# Mutating an antibody Fv against a FeoA-like domain

## The starting design

The starting design is an antibody Fv set against a ferrous iron transporter FeoA-like domain-containing protein from unclassified Candidatus Margulisiibacteriota. All structures and binding changes described here are computed, and none is measured in the laboratory.

Target: MFPLVMLNVGELAQVSEVFYRQTGDDVYLERLESMGIRSGREISVVTNNRNGPLVVLVGNSRIALARNIAKKIMVRRI

Starting Fv: VH: QVHLEESGGGLVKPGGSLRLSCVASGFTLDDYFMSWIRQAPGKGLEWLSYILGFGAFTSNADSMKGRFTISRDNARSSLYLQVHSLRVEDTAVYYCARLDQGDTNSGYFFLHWGQGTLVTVSS VL: QSALTQPPSASGTPGQRVTISCSGSSSNIGYNYVHWYQQLPGTAPKLLIYSNNKRPSGVPDRFSGSRSGTSASLAISGLRSEDEADYYCAAQGRDTVNWVFGTGTKVTVL

Backbone model:
């Protein structure tokens, strides 16, 4: 398990944990889940640049994540 | 200007404990992964651990074997390494470092280092 | 996690080209970027090369890096006395994303 923001571009991983539950932030958890980002889902990184959002692919959808949110998502490589 | 300053090193007997500190300035500590790296006299660099900006996730080298605990206090702009049950082989200079990225798909690297604090474990 | 393998030493005369190898595995160098650090005597390490072959601001272009397969190389062209230092490669592992450093190479300028 490691932070999603450390996944290299083009690598496939599975969402392992989202730390929003530890902060009690159920609104952001619901938003992530509505976009398809939840435990067990496959995810890959499209762009990972220092000065921009982390862009990920979940299913056929590209999702731009603010980096402060993306840092709370943990993955494992498949 | 990014600056990292370690402290808390010194002479300690085997079995002793120390708390190493790293005070950060010139950036918001919360935004960065931080790491500890050590170097025994005349030896190479050994990565010890990194910690996520809000402290919920840490990853540690096997060599720490539960004797070392990394932590951070973002309000004080400080990173800590608590070391317990010290052994002679833990004698080293201990560096704190900030993990950085380049502008495009670069991986992570240690761009900013402190000057280190020496821990000497001796009878 | 085993350290990346480097030769313990390398040497040259001023103006020569020196190369330093760094050997790893498919789970680190074969997968991830390689970075290089220079450590002058009595000082903290300094980033010299990142992302296999990129130089941070202030590093002269006589330093260059490459990666091929599970190995990486640092080259110093036009060797100077101030290049006498220890040099370390580093990479993250694939599965744990933990860092591993090379064993280090002492460069001596004759």
């Amino acid at each position: 398990m490691f932070p999603l923001v450390m996944l290299n571009v083009g690598e496939l991983a599975q969402v392992s944990e989202v730390f929003y539950r530890q902060t009690g932030d159920d609104v952001y958890l619901e938003r992530l889940e509505s976009m398809g980002i939840r435990s067990g889902r496959e995810i890959s990184v499209v762009t990972n640049n220092r000065n921009g959002p982390l862009v990920v692919l979940v299913g056929n959808s590209r999702i731009a994540l603010a980096r402060n949110i993306a840092k709370k998502i943990m993955v494992r490589r498949i | 200007q990014v600056h990292l300053e370690e402290s808390g090193g010194g002479l300690v007997k085997p079995g002793g404990s120390l708390r190493l500190s790293c005070v950060a300035s010139g950036f918001t500590l919360d935004d960065y992964f931080m790491s500890w790296i050590r170097q025994a006299p005349g030896k190479g660099l050994e990565w010890l651990s990194y910690i996520l900006g809000f402290g919920a996730f840490t990853s540690n080298a096997d060599s720490m074997k539960g004797r070392f605990t990394i932590s951070r206090d973002n309000a004080r702009s400080s990173l800590y390494l608590q070391v317990h049950s010290l052994r002679v082989e833990d004698t080293a200079v201990y560096y704190c470092a900030r993990l950085d990225q380049g502008d495009t798909n670069s991986g992570y690297f240690f761009l900013h280092w402190g000057q280190g604090t020496l821990v000497t474990v001796s009878s | 996690q085993s350290a990346l393998t480097q030769p313990p030493s390398a040497s040259g005369t001023p103006g020569q080209r020196v190369t330093i190898s760094c050997s790893g595995s498919s789970s680190n160098i074969g997968y991830n970027y390689v970075h290089w650090y220079q450590q002058l005597p009595g000082t903290a390490p300094k980033l010299l090369i990142y992302s296999n072959n990129k130089r941070p601001s202030g590093v002269p272009d006589r330093f260059s890096g490459s990666r091929s397969g599970t190995s990486a190389s640092l080259a110093i062209s036009g060797l100077r006395s101030e290049d006498e230092a220890d040099y370390y490669c580093a990479a993250q592992g694939r599965d744990t994303v933990n860092w591993v450093f090379g064993t280090g190479t002492k460069v001596t300028v004759l």

Residues are numbered sequentially along each chain. Heavy F33, Y50 and Y108 and light V97 surround target M6. Heavy CDR-H2 covers target F19 and M74, CDR-H3 reaches target N48, R50 and R67, and the light chain meets target N8, E11 and R77. Each mutant is built on, and compared with, the best design so far, called the baseline.

## Heavy N105R and light Y31R

Heavy N105 packs on target V9 and pairs backbones with N48, while light Y31 hydrogen-bonds to target E11 and R77. Replacing both with arginine is predicted to weaken binding. No reliable pose emerges; added positive charge may suit this arginine-bearing surface poorly.

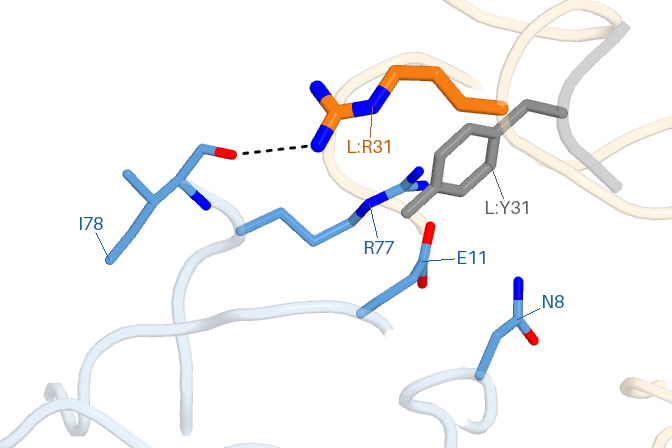
Light Y31R near target N8, E11, R77 and I78, with the old side chain gray, the new one orange and target residues blue. Each close-up shows one of several predicted models, with close polar atoms joined by dashes; the text follows the consensus of the predictions, so the two can differ.

## Heavy G102L and light D95S

Heavy G102 grazes target R50, and light D95 grazes target F2. These mutations seem to hurt predicted binding severely. The complex cannot be placed confidently, and such faint original contacts do not explain why.

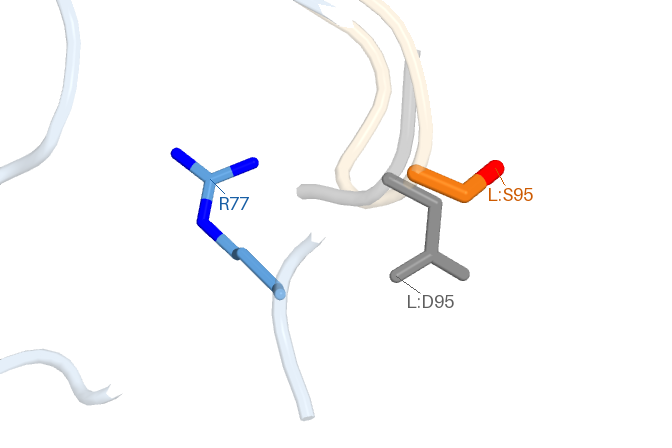
Light D95S beside target R77.

## Heavy A56Y and Q101W

Heavy A56 rests on target F19, and heavy Q101 hydrogen-bonds to target N48 and R67. With both made aromatic, predicted binding is comparable, and the baseline stands. Heavy Y56 packs on target Q22 and K72, and heavy W101 on target R50 and R67, perhaps offsetting the lost polar contacts.

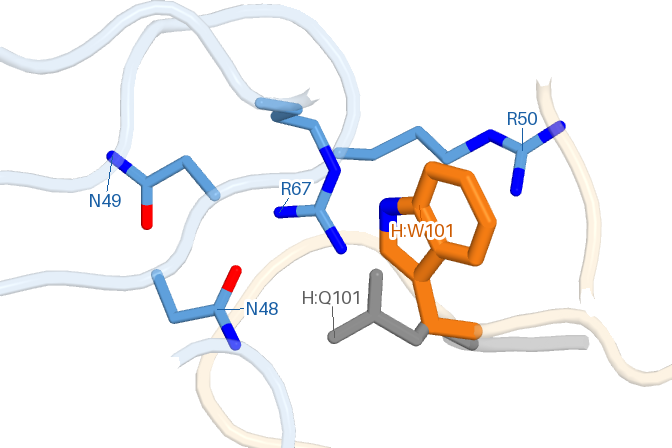
Heavy Q101W among target N48, N49, R50 and R67.

## Heavy A56L and light Q92V

Heavy A56, which packs on target F19, changes here with light Q92, which brushes target M6. Against the baseline, the prediction is worse. Neither new side chain holds a steady contact, and heavy F54 leaves target F19, so the loss may reflect packing that goes unreplaced.

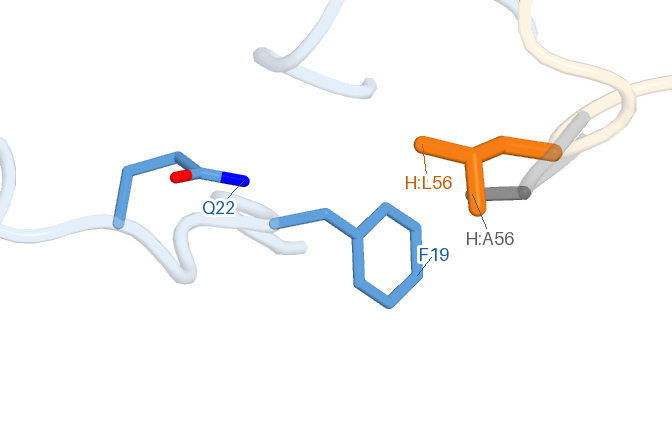
Heavy A56L near target F19 and Q22.

## Heavy F33Y and Y108N

Both heavy residues pack on target V5 and M6; F33 also covers P3, and Y108 hydrogen-bonds to the V5 backbone. The mutations are predicted to weaken binding greatly. No dependable pose remains, plausibly because this hydrophobic patch loses a ring and faces more polar groups.

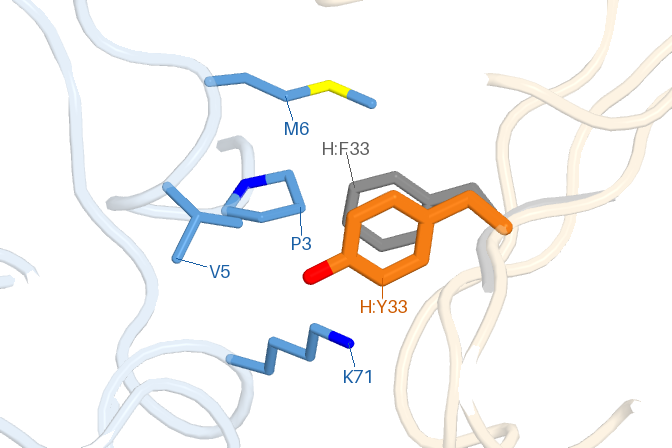
Heavy F33Y, laid onto the baseline pose, with target P3, V5, M6 and K71.

## Heavy T104S and light Y31N

Heavy T104 skims target N48 and N49, whereas light Y31 packs on and hydrogen-bonds to target E11 and R77. The pair appears neutral in the prediction and is not retained. Heavy S104 behaves much as before, and light N31 only brushes target E11, suggesting that the tyrosine's bonds are dispensable.

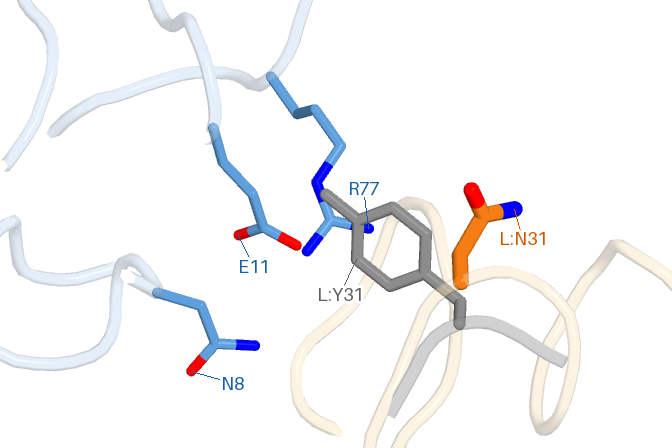
Light Y31N near target N8, E11 and R77.

## Heavy F57L and N105E

Heavy F57 spans target M1, F19 and M74, and heavy N105 contacts target V9 and the N48 backbone. If both are mutated, binding is expected to be poorer. Heavy L57 keeps only target M74, and heavy E105 only target V9. Either the reduced hydrophobic cover or the lost backbone bond could be responsible.

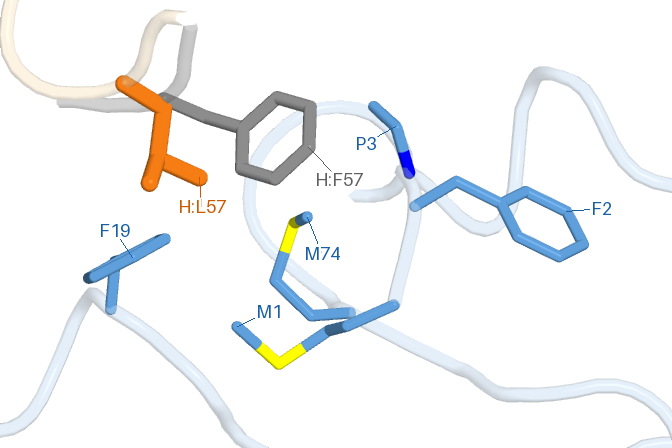
Heavy F57L with target M1, F2, P3, F19 and M74.

## Heavy D31F and light R94K

Heavy D31 bonds through its backbone to target K71; light R94 does likewise to target R77 and packs against it. The mutant is computed to bind worse than the baseline. Its pose is uncertain, and since backbone bonds could survive either mutation, the contacts offer no clear cause.

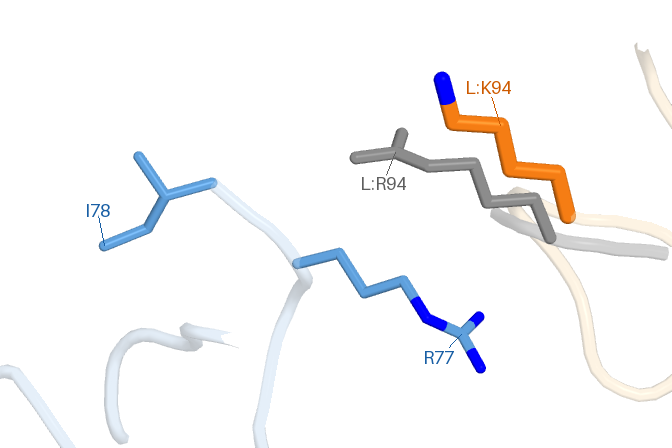
Light R94K beside target R77 and I78.

## Heavy F33Y and light T96R

Heavy F33 covers target P3, V5 and M6, while light T96 has no stable contact. Together the mutations weaken predicted binding. The model settles on no trustworthy pose, so the added hydroxyl and the added charge both remain suspects.

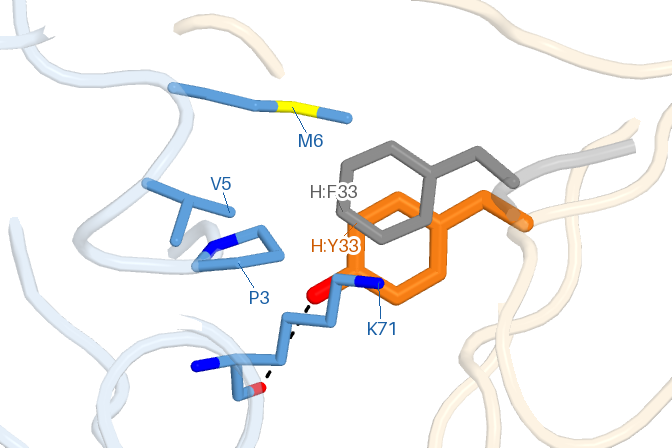
Heavy F33Y with target P3, V5, M6 and K71.

## Heavy Y108W and light Q92R

Heavy Y108 lies on target V5 and M6, and light Q92 just reaches target M6. These mutations seem to help predicted binding, and both enter the baseline. Heavy W108 preserves the packing, while light R92 packs on target M6 and hydrogen-bonds to its backbone. Light N32 gains a bond to target R77 as light Y31 gives up its bonds to target E11 and R77, and light D95 pairs backbones with target M1. A closer grip on M6 may outweigh repulsion between light R92 and target R77.

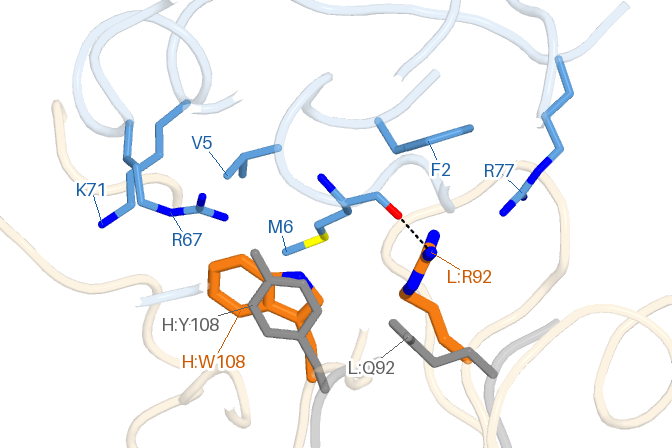
Heavy Y108W and light Q92R with target F2, V5, M6, R67, K71 and R77.

## Heavy F57L and light N32S

Heavy F57 covers target M1, F19 and M74, and light N32 now bonds to target R77. With both shortened, predicted binding is poorer. Neither replacement keeps a steady contact, probably for lack of reach.

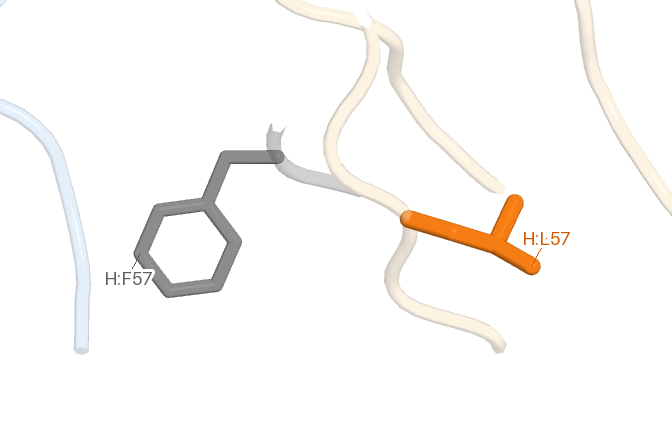
Heavy F57L, with the old binder laid onto the new pose and no target residue near enough to draw.

## Heavy W108Y and light R92M

Heavy W108 and light R92 both pack on target M6, and R92 also bonds to its backbone. Relative to the baseline, the mutant is predicted to be far worse. The restored heavy Y108 hydrogen-bonds to target V5 and R67. Light M92 still packs on target M6 but cannot donate a side-chain hydrogen bond, and light D95 loses target M1. The arginine's polar tip may matter, although the reversion confounds the comparison.

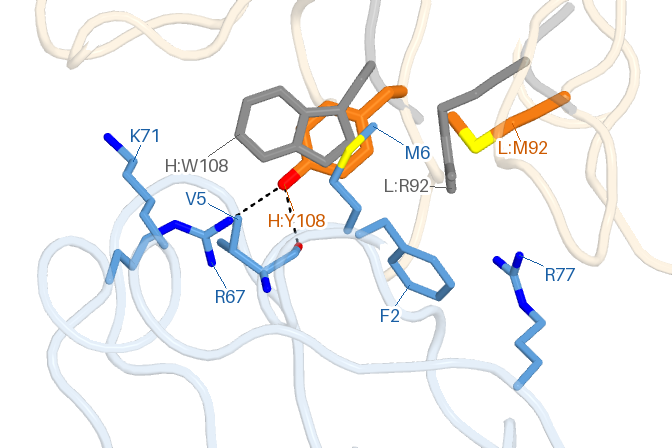
Heavy W108Y and light R92M with target F2, V5, M6, R67, K71 and R77.

## Light R92F and R94N

These light-chain arginines engage target M6 and R77, respectively. Replacing them is predicted to weaken binding sharply. Light F92 finds no steady partner, although light N94 packs on target R77 and bonds to E11. Bonds to target M1, N48 and R77 also disappear, so relieving like-charge repulsion apparently does not repay the lost contacts.

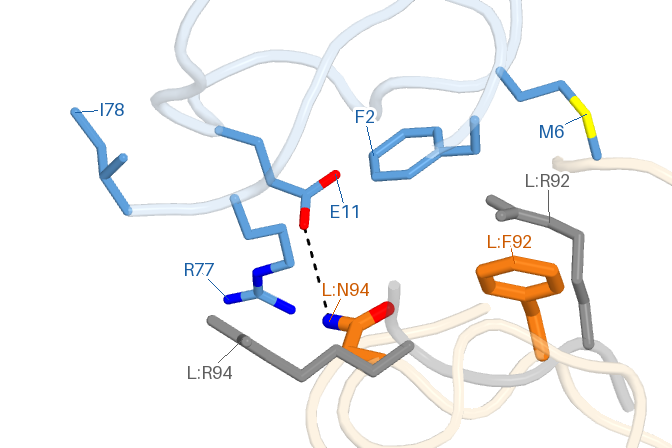
Light R94N and R92F with target F2, M6, E11, R77 and I78.

## Heavy F54N and G102D

Heavy F54 packs on target F19 and K72, and heavy G102 lies at the fringe of target R50. The pair appears to improve predicted binding and is carried forward. Heavy N54 keeps target K72 and bonds to the F19 backbone, while heavy S106 gains target M6 and N8. Heavy D102 still only grazes target R50, and heavy D103 loses its salt bridge there. The new hydrogen bonds or a broader charge attraction could explain the gain.

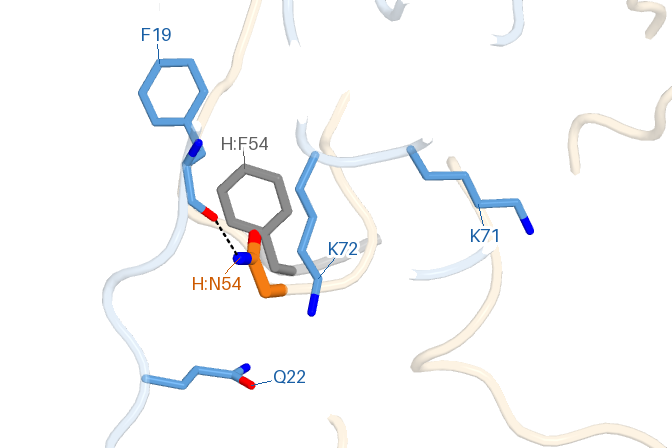
Heavy F54N near target F19, Q22, K71 and K72.

## Heavy F57L and light T96D

Heavy F57 packs on target M1, F19 and M74, while light T96 brushes target M1 and F2. If both change, binding is expected to be poorer. Light D96 stays peripheral, heavy L57 loses target M1, and heavy N54 loses its bond to target F19. Leucine has now lost M1 alongside three different partner mutations, which suggests that the ring's reach matters.

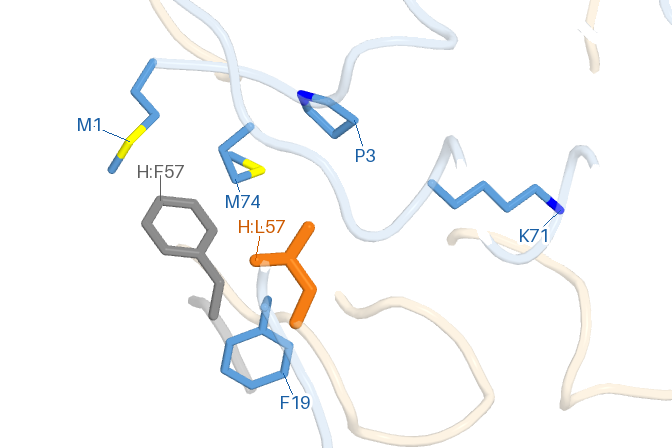
Heavy F57L with target M1, P3, F19, K71 and M74.

## Light Y31M and Y33L

Light Y31 packs on target R77 and bonds through its backbone to N8, which light Y33 grazes. The computed result is worse than the baseline. Light M31 preserves those contacts, but light L33 has no steady one. Heavy L52 and N54 also disengage from target F19, a distant shift that the local contacts do not explain.

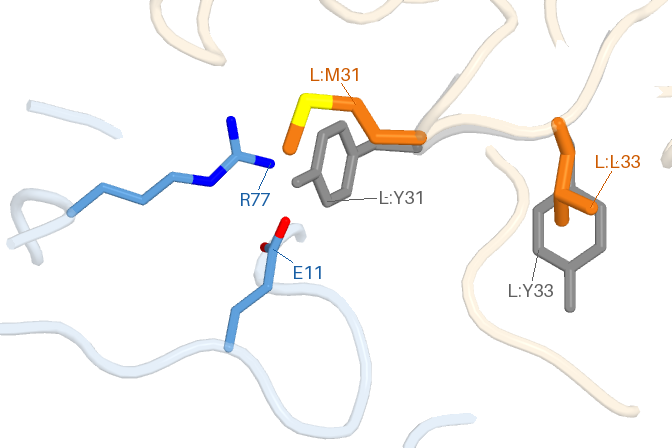
Light Y31M and Y33L near target E11 and R77, with the old binder laid onto the new pose.

## Heavy F33Y and N54G

Heavy F33 now covers target P3, V5, M6 and K71, and heavy N54 contacts target F19 and K72. The mutations weaken predicted binding. Heavy Y33 keeps its packing and adds a bond to the target K71 backbone, whereas heavy G54 loses its contacts. The missing side chain is a plausible cause, though every F33Y mutant has fallen below its baseline.

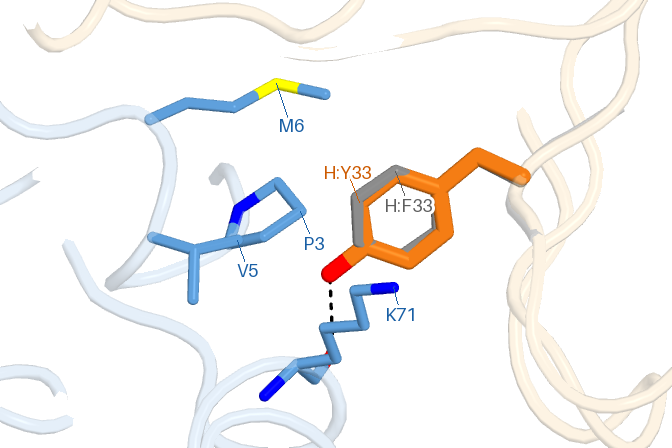
Heavy F33Y among target P3, V5, M6 and K71.

## Heavy L52D and N54Y

Heavy L52 packs on target F19, while heavy N54 bonds to that residue's backbone and packs on target K72. This pair seems to help predicted binding and becomes the baseline. Heavy D52 makes no steady contact, and heavy Y54 lies against target Q22 and K72. The broader ring may suit these long side chains, and aspartate may complement nearby lysines, but neither effect is isolated.

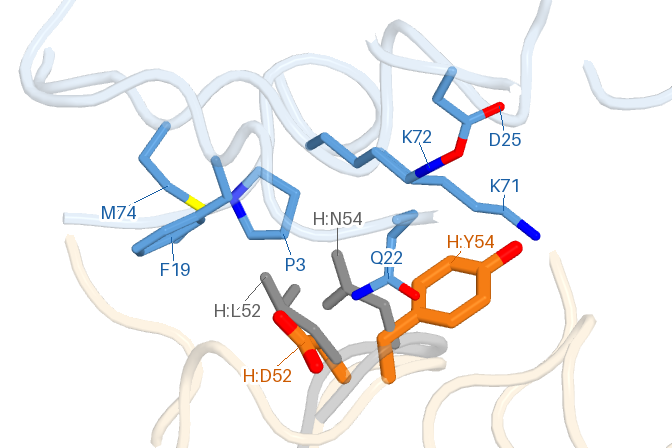
Heavy N54Y and L52D with target P3, F19, Q22, D25, K71, K72 and M74.

## The resulting design

The best design carries heavy L52D, F54Y, G102D and Y108W with light Q92R. It is predicted to bind far better than the start, through a confidently modelled interface.

Final Fv: VH: QVHLEESGGGLVKPGGSLRLSCVASGFTLDDYFMSWIRQAPGKGLEWLSYIDGYGAFTSNADSMKGRFTISRDNARSSLYLQVHSLRVEDTAVYYCARLDQDDTNSGWFFLHWGQGTLVTVSS VL: QSALTQPPSASGTPGQRVTISCSGSSSNIGYNYVHWYQQLPGTAPKLLIYSNNKRPSGVPDRFSGSRSGTSASLAISGLRSEDEADYYCAARGRDTVNWVFGTGTKVTVL

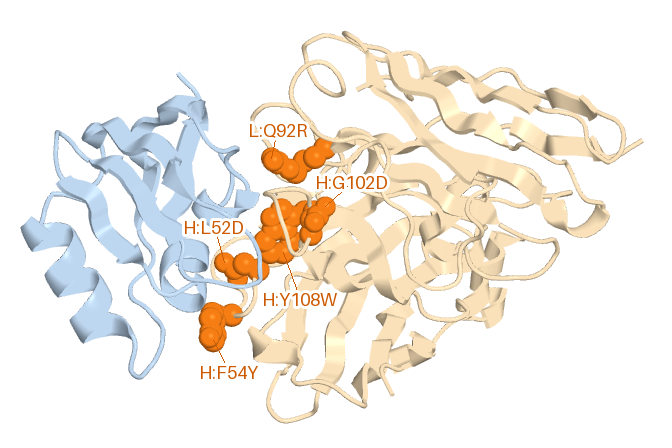
The final complex, with the target pale blue, the binder pale orange and side chains that differ from the start as orange spheres.

## What the target wants from a binder

Because the mutations come in pairs, single-position preferences remain inferences. The predictions favor aromatic cover of target P3, V5 and M6, supplied by phenylalanine at heavy 33 and tryptophan at heavy 108, together with a long hydrogen-bond donor, arginine, at light 92. They also favor phenylalanine at heavy 57 across target M1, F19 and M74, and a side chain at heavy 54 that reaches target K72, with tyrosine in the best design.

The remaining contacts are largely polar. Heavy Q101, D102, D103 and S106 engage the target loop from N48 to N51, often through backbone atoms, while light N32 and R94 hold target R77. Aspartate is accommodated at heavy 52 and 102.

The predictions disfavor mutants that shrink heavy 57 or 108, put glycine at heavy 54, add a hydroxyl at heavy 33, or place a purely hydrophobic residue at light 92.